# Mutating a nanobody against a DUF1844 protein

The target is a DUF1844 domain-containing protein from a Gammaproteobacteria bacterium.

Target sequence: MSDEFQLSQQLFEDVKDAIQKHDSRARDDIIAAQYMAALIGLALAQQHMAPPKKRELLDQLGGFAGHVLNEVEQQQMPPPPAQDAFGVWRPGDA

Starting nanobody, numbered sequentially: QVQLQESGGGLVQAGGSLRLSCAVSGIDFEVANMYWYRQAPGKQRELVAIILYGDGKKYADSAKGRFTISRDNTKNTVYLQMDNLKPEDTAVYYCNAEGSSSDYWGQGTQVTVSS

In silico complex, binder last:
């Protein structure tokens, strides 16, 4: 599928590895993310577009990052703890 | 004023096809990322498909291979072609345009798939 958006853990690690060759502090994921955000700004600045269009693209990229964050967080949520049929939490039922 | 209007829903037999449309106004459609969600009664709303700037696409596992998202920038319209429909595809389908500071939803269109 030539037009499918493909995101994987391997892609994330490959990008992080590339950044780490420039700055070894990017072993920290938040520092790596700062580099990724700066690169987004650089890529948009280089586009031959009116400034309002670049601003809208930046907003759209932020929205998509938020979507991915939410999607991954939903996959990581543990099942709710066991509770009685009425949804009342009881001591010791952890 | 931003408006998203879905259409194309209806009743269809299992194995059939429907094409949903979402007409969009009030935003710069060319650069917008567009999303299709669905919500069945008693369930959480779930992502169905995404089309990004530059026409990159992503599908939920349940839609992959059966549904196709597309867009026409000259008509400011995003589409969801749904083939080989199953009863579990029954839901209200919503289009959505979401940036980091904005969140726009259509009214939804009902899709009902009978066995």
């Amino acid at each position: 599928m030539s037009d499918e958006f493909q995101l994987s853990q391997q892609l994330f690690e490959d990008v992080k590895d590339a950044i780490q060759k420039h700055d070894s502090r990017a072993r920290d994921d938040i520092i790596a993310a700062q580099y990724m955000a700066a690169l987004i700004g650089l890529a948009l600045a280089q586009q031959h577009m009116a400034p309002p269009k670049k601003r809208e693209l930046l907003d759209q990229l932020g929205g998509f990052a938020g979507h991915v964050l939410n999607e991954v967080e939903q996959q990581q949520m543990p099942p709710p703890p066991a509770q009685d049929a009425f949804g009342v939490w009881r001591p010791g039922d952890a | 004023q931003v408006q998203l209007q879905e259409s194309g829903g209806g009743l269809v037999q299992a194995g059939g096809s429907l094409r949903l449309s979402c007409a969009v106004s009030g935003i710069d459609f060319e650069v917008a990322n567009m999303y299709w969600y669905r919500q069945a009664p008693g369930k959480q709303r779930e992502l169905v498909a995404i089309i990004l700037y530059g026409d990159g696409k992503k599908y939920a596992d349940s839609a992959k291979g059966r549904f196709t998202i597309s867009r026409d920038n000259t008509k400011n319209t995003v589409y969801l072609q749904m083939d080989n429909l199953k009863p579990e595809d029954t839901a209200v389908y919503y289009c959505n345009a979401e940036g980091s500071s904005s969140d726009y939803w259509g009214q939804g269109t009902q899709v009902t798939v009978s066995s």

Every structure and effect on binding described here is computed rather than measured.

## Round 1: E30Q and L52A

The binder's E30 forms a salt bridge with target K53, and its L52 rests against target F5 and F64. What happens when one loses its charge and the other shrinks?

Prediction: Binding is predicted to weaken greatly, so the starting nanobody remains the parent sequence. The mutant cannot be placed reliably on the target. Lost charge pairing, lost hydrophobic packing or both could be responsible.

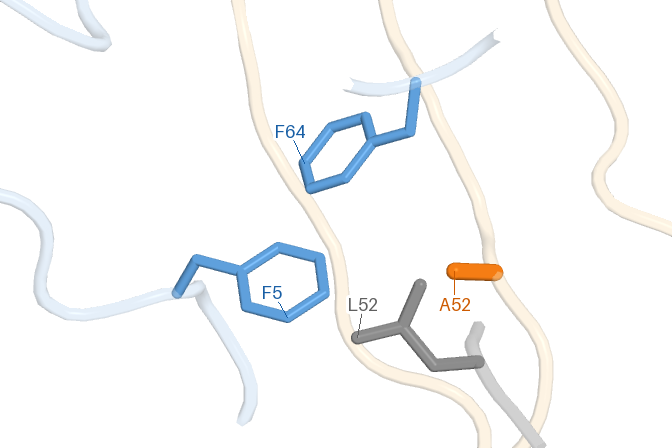
L52A beside target F5 and F64, with the old side chain gray, the new one orange and target residues blue. Here and below, any dashes link polar atoms that lie close in one sampled model; the discussion ignores those that don't recur across predictions.

## Round 2: S100Q

In the binder's CDR3 loop, S100 hydrogen-bonds to target D59 through backbone and side chain, and touches target G62. How does glutamine compare?

Prediction: Affinity is expected to stay about the same, and the parent sequence is kept. The backbone bonds persist, while packing against D59 replaces the side-chain bond, suggesting that serine's hydroxyl is dispensable.

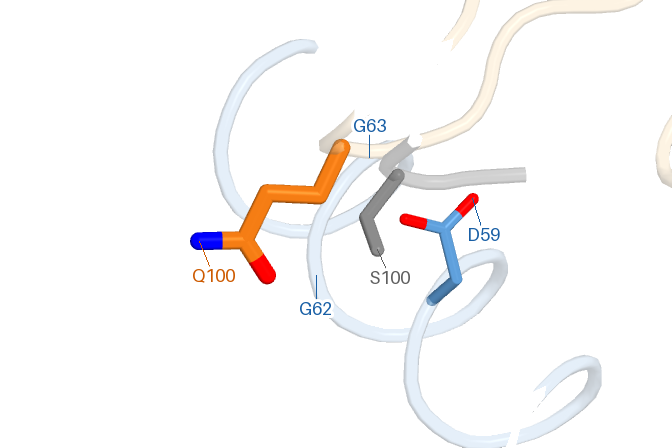
S100Q with target D59, G62 and G63.

## Round 3: L52M and S100R

Binder L52 meets target F5 and F64, while S100 engages target D59 and G62. What do methionine and arginine do in their place?

Prediction: The pair is expected to reduce affinity and is dropped. M52 reaches the same rings and R100 keeps the backbone bonds, so the contacts offer no clear explanation.

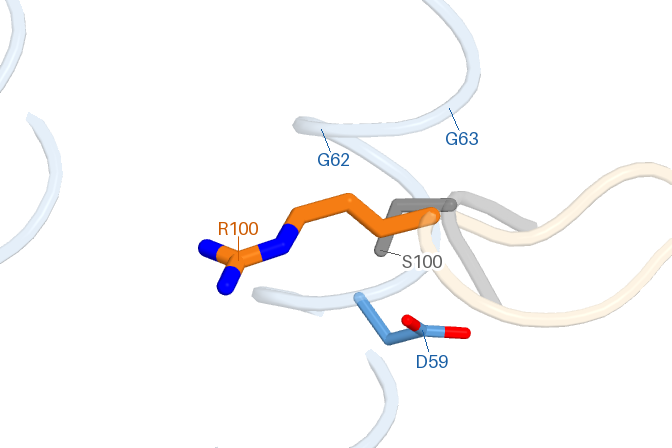
S100R near target D59, G62 and G63.

## Round 4: V31I

V31, in CDR1, nestles against target K53, E56 and L57. Does an extra carbon matter?

Prediction: V31I is predicted to weaken binding, so valine stays. Isoleucine keeps those neighbors, but binder Y53 loses contact with target L57, and binder K64 loses its salt bridge to target E4. The added bulk may nudge the surfaces apart.

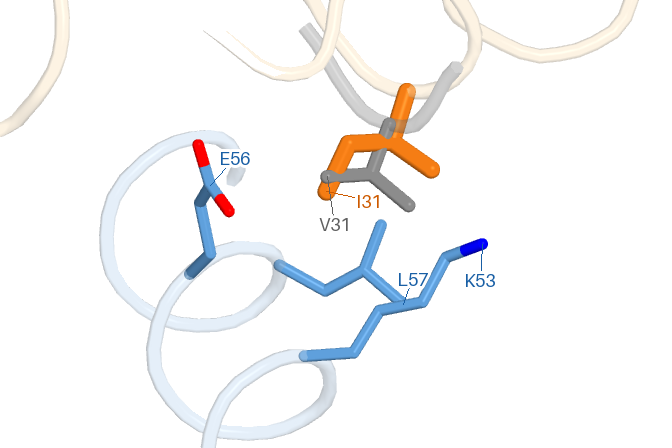
V31I among target K53, E56 and L57.

## Round 5: Y35K

The binder's Y35 lies against H67 on a target helix. What if lysine replaces its ring?

Prediction: This mutation is expected to reduce affinity and is discarded. K35 touches H67 and hydrogen-bonds to it, but binder I50 loses its H67 contact. A flexible chain probably supports the histidine less well than a flat ring.

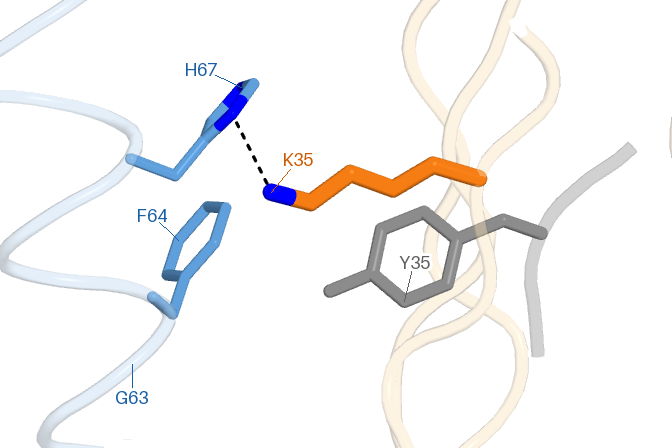
Y35K with target G63, F64 and H67.

## Round 6: D28E and E98W

Binder D28 forms a salt bridge with target K53, while binder E98 only grazes target Q60 and G63. What follows from enlarging both?

Prediction: Together they are predicted to weaken binding, and neither is kept. W98 packs against target G63 and H67, but E28 trades its salt bridge for contact with target E56. Binder K58 and S101 also lose their bonds to target E71 and D59, respectively. These polar losses may outweigh the new packing.

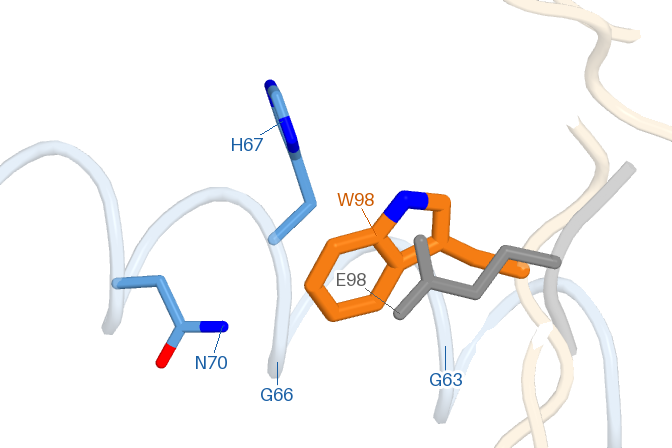
E98W beside target G63, G66, H67 and N70.

## Round 7: Y35N

How does a small, polar asparagine fare where binder Y35 covers target H67?

Prediction: Lower affinity is expected, so tyrosine remains. N35 hardly reaches H67, and binder L47 loses touch with it too. New contacts elsewhere, including binder K58 against target F64, apparently cannot make up for the uncovered histidine.

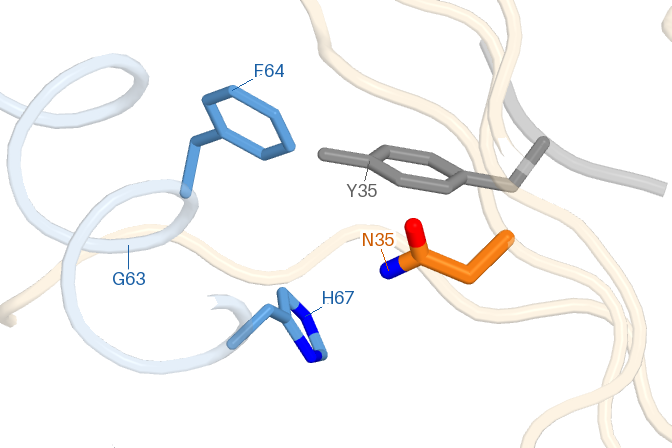
Y35N near target G63, F64 and H67.

## Round 8: Y35F

Binder Y35 meets target H67 with a ring that carries a hydroxyl. What does removing only the hydroxyl do?

Prediction: Predicted binding is essentially unchanged, and the parent sequence stands. F35 still rests on H67. Set beside lysine and asparagine, this suggests that the aromatic ring is the useful part.

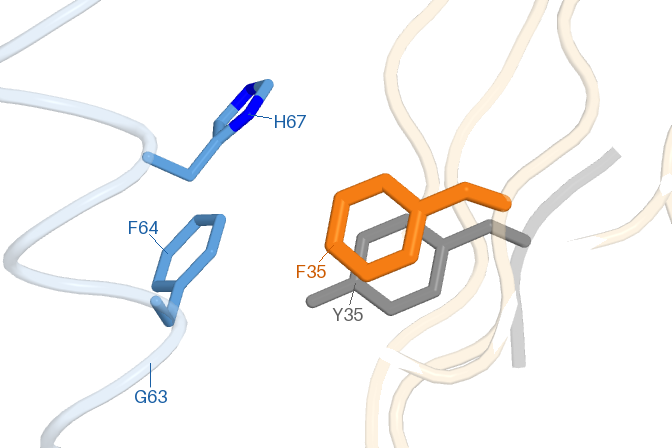
Y35F alongside target G63, F64 and H67.

## Round 9: D28K

The binder's negative D28 pairs with the target's positive K53. What is the effect of reversing its charge?

Prediction: The reversal is expected to reduce affinity and is set aside. K28 touches target E56, but the salt bridge is gone. Aspartate's charge and short reach both seem to suit K53, since the glutamate variant also lost this bridge.

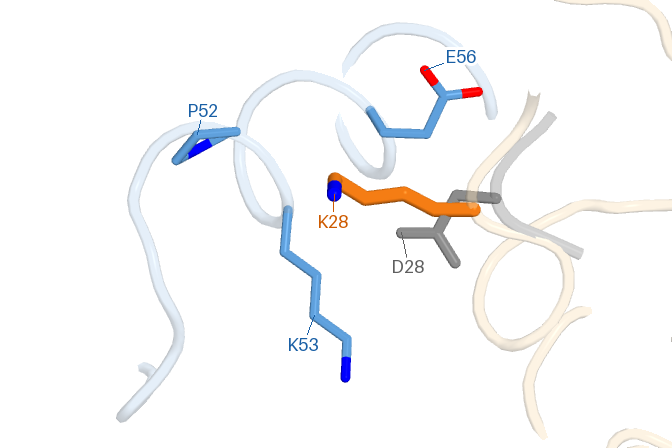
D28K with target P52, K53 and E56.

## Round 10: N33A and S100V

Binder N33 and S100 hydrogen-bond to target Q60 and D59, respectively, through backbone and side chain. What if both become nonpolar?

Prediction: Little change in affinity is expected, and the parent sequence carries on. The side-chain bonds vanish, the backbone bonds survive, and binder Y53 picks up target M49. The backbone may supply the more important bonds at both sites.

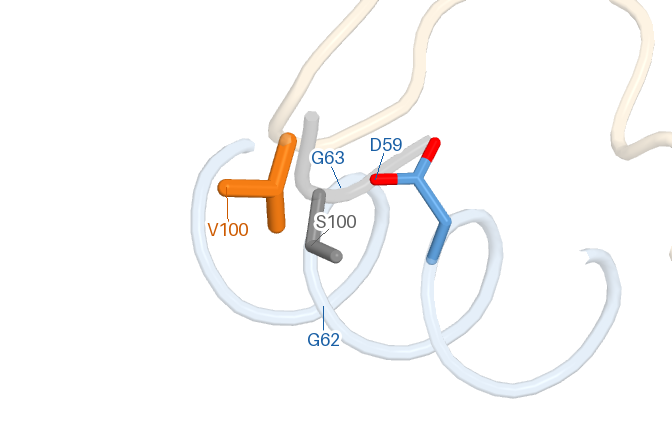
S100V beside target D59, G62 and G63.

## Round 11: D55H and K57F

In CDR2, D55 skims target D3, while K57 forms a salt bridge with D3 and backbone bonds with target D3 and F5. How do ring side chains behave here?

Prediction: These mutations are predicted to weaken binding and are dropped. H55 makes no lasting contact. F57 leans on target D3 and E4 and keeps the F5 bond, but loses the salt bridge and backbone bond to D3, a plausible cost.

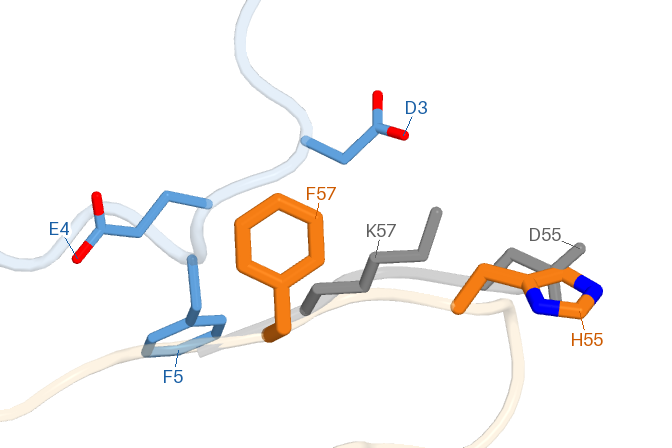
K57F and D55H with target D3, E4 and F5.

## Round 12: G56L

Binder G56, also in CDR2, has no side chain and scarcely meets target D3. What does leucine change?

Prediction: G56L is expected to enhance affinity and joins the parent sequence. Leucine packs against target D3 and F5, probably filling empty space and burying part of the phenylalanine ring.

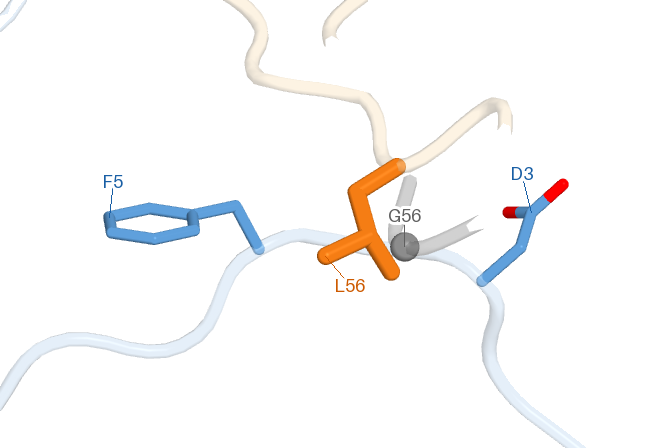
G56L next to target D3 and F5.

## Round 13: Y35L and G99L

Binder Y35 rests on target H67, and binder G99 lightly brushes target D59, Q60 and G63. What happens with leucine at both?

Prediction: The combination is predicted to weaken binding sharply and is rejected. L35 still touches H67, but L99 makes little contact and the nanobody shifts. Binder L47 leaves H67, L52 leaves target F5, and N33 loses its backbone bond to target Q60. Losing the ring, glycine's flexibility or both may be to blame.

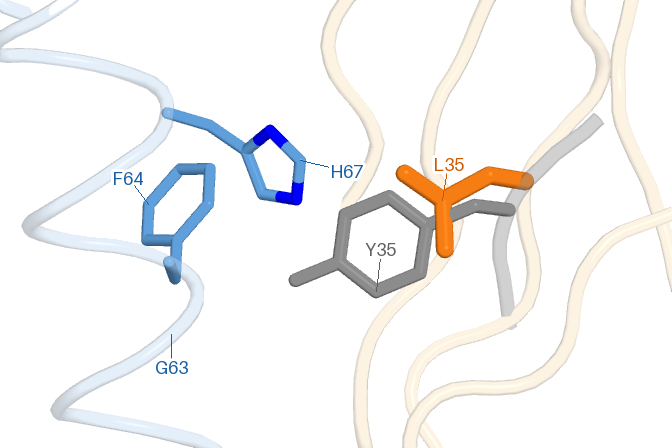
Y35L with target G63, F64 and H67.

## Round 14: S101G

Binder S101 hydrogen-bonds to target D59 through backbone and side chain. How does glycine perform there?

Prediction: S101G is expected to reduce affinity, so serine stays. G101 has little contact with D59, and the nanobody moves, bringing its Y37 to target H67 and its K58 to target F5. A floppier loop with fewer anchors is a likely cause.

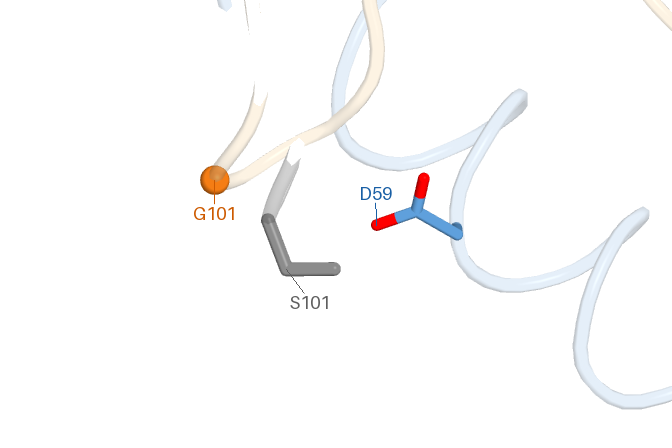
S101G beside target D59.

## Round 15: N33M and D103E

Binder N33 hydrogen-bonds to target Q60, whereas binder D103 has no consistent target partner. What comes of methionine and glutamate here?

Prediction: The pair is predicted to strengthen binding, and both enter the parent sequence. M33 keeps the backbone bond and packs against target Q60 and L61. As the pose adjusts, binder D28 and E30 settle against target K53 and Y53 reaches target M49, though S101 releases target D59. E103 remains unengaged, making methionine's packing the likelier cause, but neither mutation is tested alone.

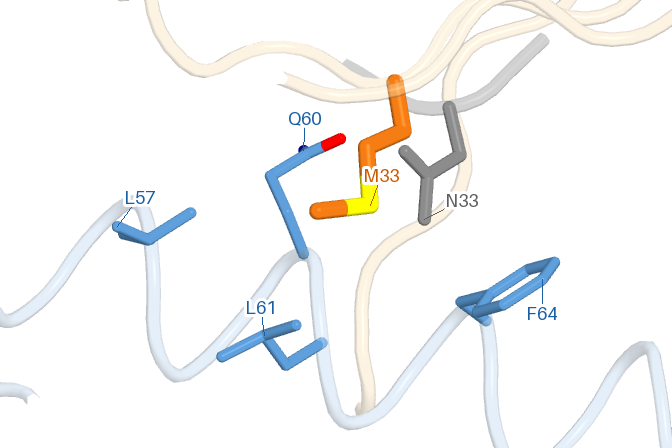
N33M among target L57, Q60, L61 and F64.

## Round 16: S100R

In the updated parent sequence, S100 still hydrogen-bonds to target D59. What does arginine do on its own?

Prediction: Binding is predicted to weaken, and serine is retained. R100 keeps the backbone bonds and touches target G62. The pose shifts, restoring binder S101's bonds to D59 but removing E30's packing against target K53. Since glutamine and valine were tolerated earlier, arginine's size or charge may fit poorly, though the contacts do not settle it.

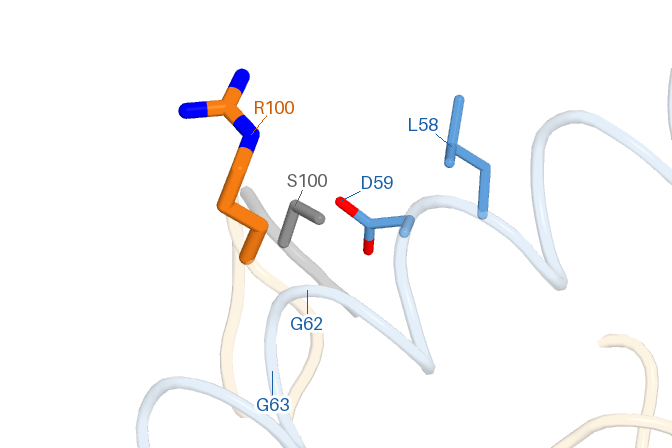
S100R with target L58, D59, G62 and G63.

## Round 17: L56Y

Binder L56 sits against target D3 and F5. How does the larger tyrosine compare?

Prediction: Tyrosine is expected to reduce affinity, so leucine stays. Y56 keeps F5 but loses D3, and neighboring binder K57 also stops packing against D3. The rigid ring probably matches this target loop less closely.

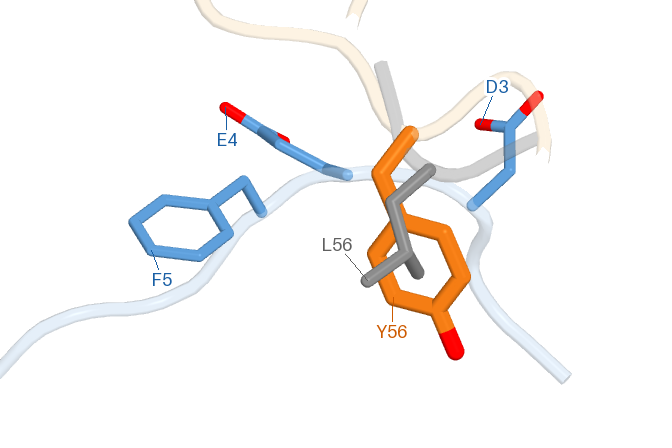
L56Y near target D3, E4 and F5.

## Round 18: E98K

Binder E98 makes only glancing contact with target Q60 and G63. What if its charge is flipped?

Prediction: E98K is expected to enhance affinity and is adopted. The pose shifts, and K98 lies along target G63 and H67. Tryptophan reached the same residues in a variant with weaker predicted binding, though D28E clouds that comparison. Lysine's slimmer shape, or its positive charge near an acidic target, may help.

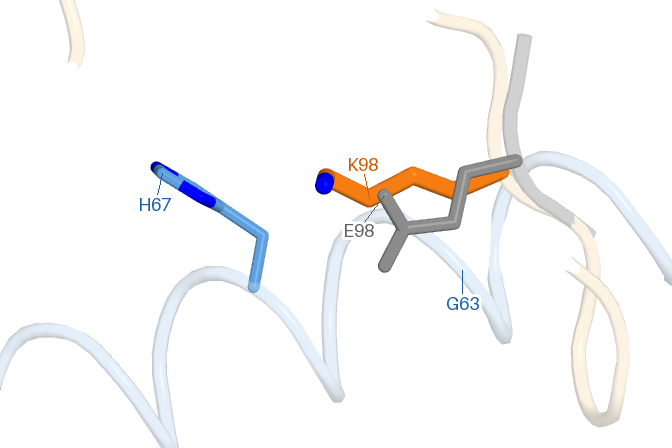
E98K beside target G63 and H67.

## The resulting nanobody

The best design carries N33M, G56L, E98K and D103E. Its interface is modelled with confidence, and it is predicted to bind far more strongly than the starting nanobody.

Final sequence: QVQLQESGGGLVQAGGSLRLSCAVSGIDFEVAMMYWYRQAPGKQRELVAIILYGDLKKYADSAKGRFTISRDNTKNTVYLQMDNLKPEDTAVYYCNAKGSSSEYWGQGTQVTVSS

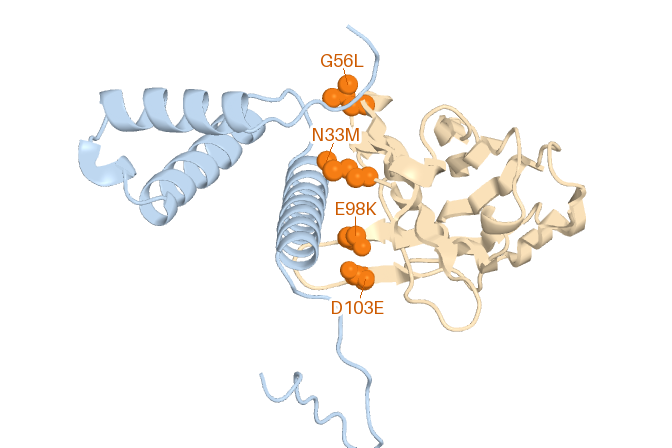
The final complex, with the target pale blue, the binder pale orange and mutated side chains as orange spheres.

## What this target wants from a binder

Along the target's helices, the predictions favor acidic binder residues D28 and E30 beside target K53, with a compact valine at 31. They also favor an aromatic ring at binder position 35 against target H67, lysine at 98 near target G63 and H67, and probably methionine at 33 against target Q60 and L61.

At the target's N-terminal loop, the favored binder places leucines 52 and 56 on target F5 and keeps K57's backbone bonds and salt bridge to target D3. Binder position 100 appears to hold target D59 mainly through its backbone, accepting serine, glutamine or valine.

The predictions argue against lysine at binder position 28, isoleucine at 31, nonaromatic residues at 35, tyrosine at 56, arginine at 100 and glycine at 101. Their clearest gains come where the original residue hardly reached the target.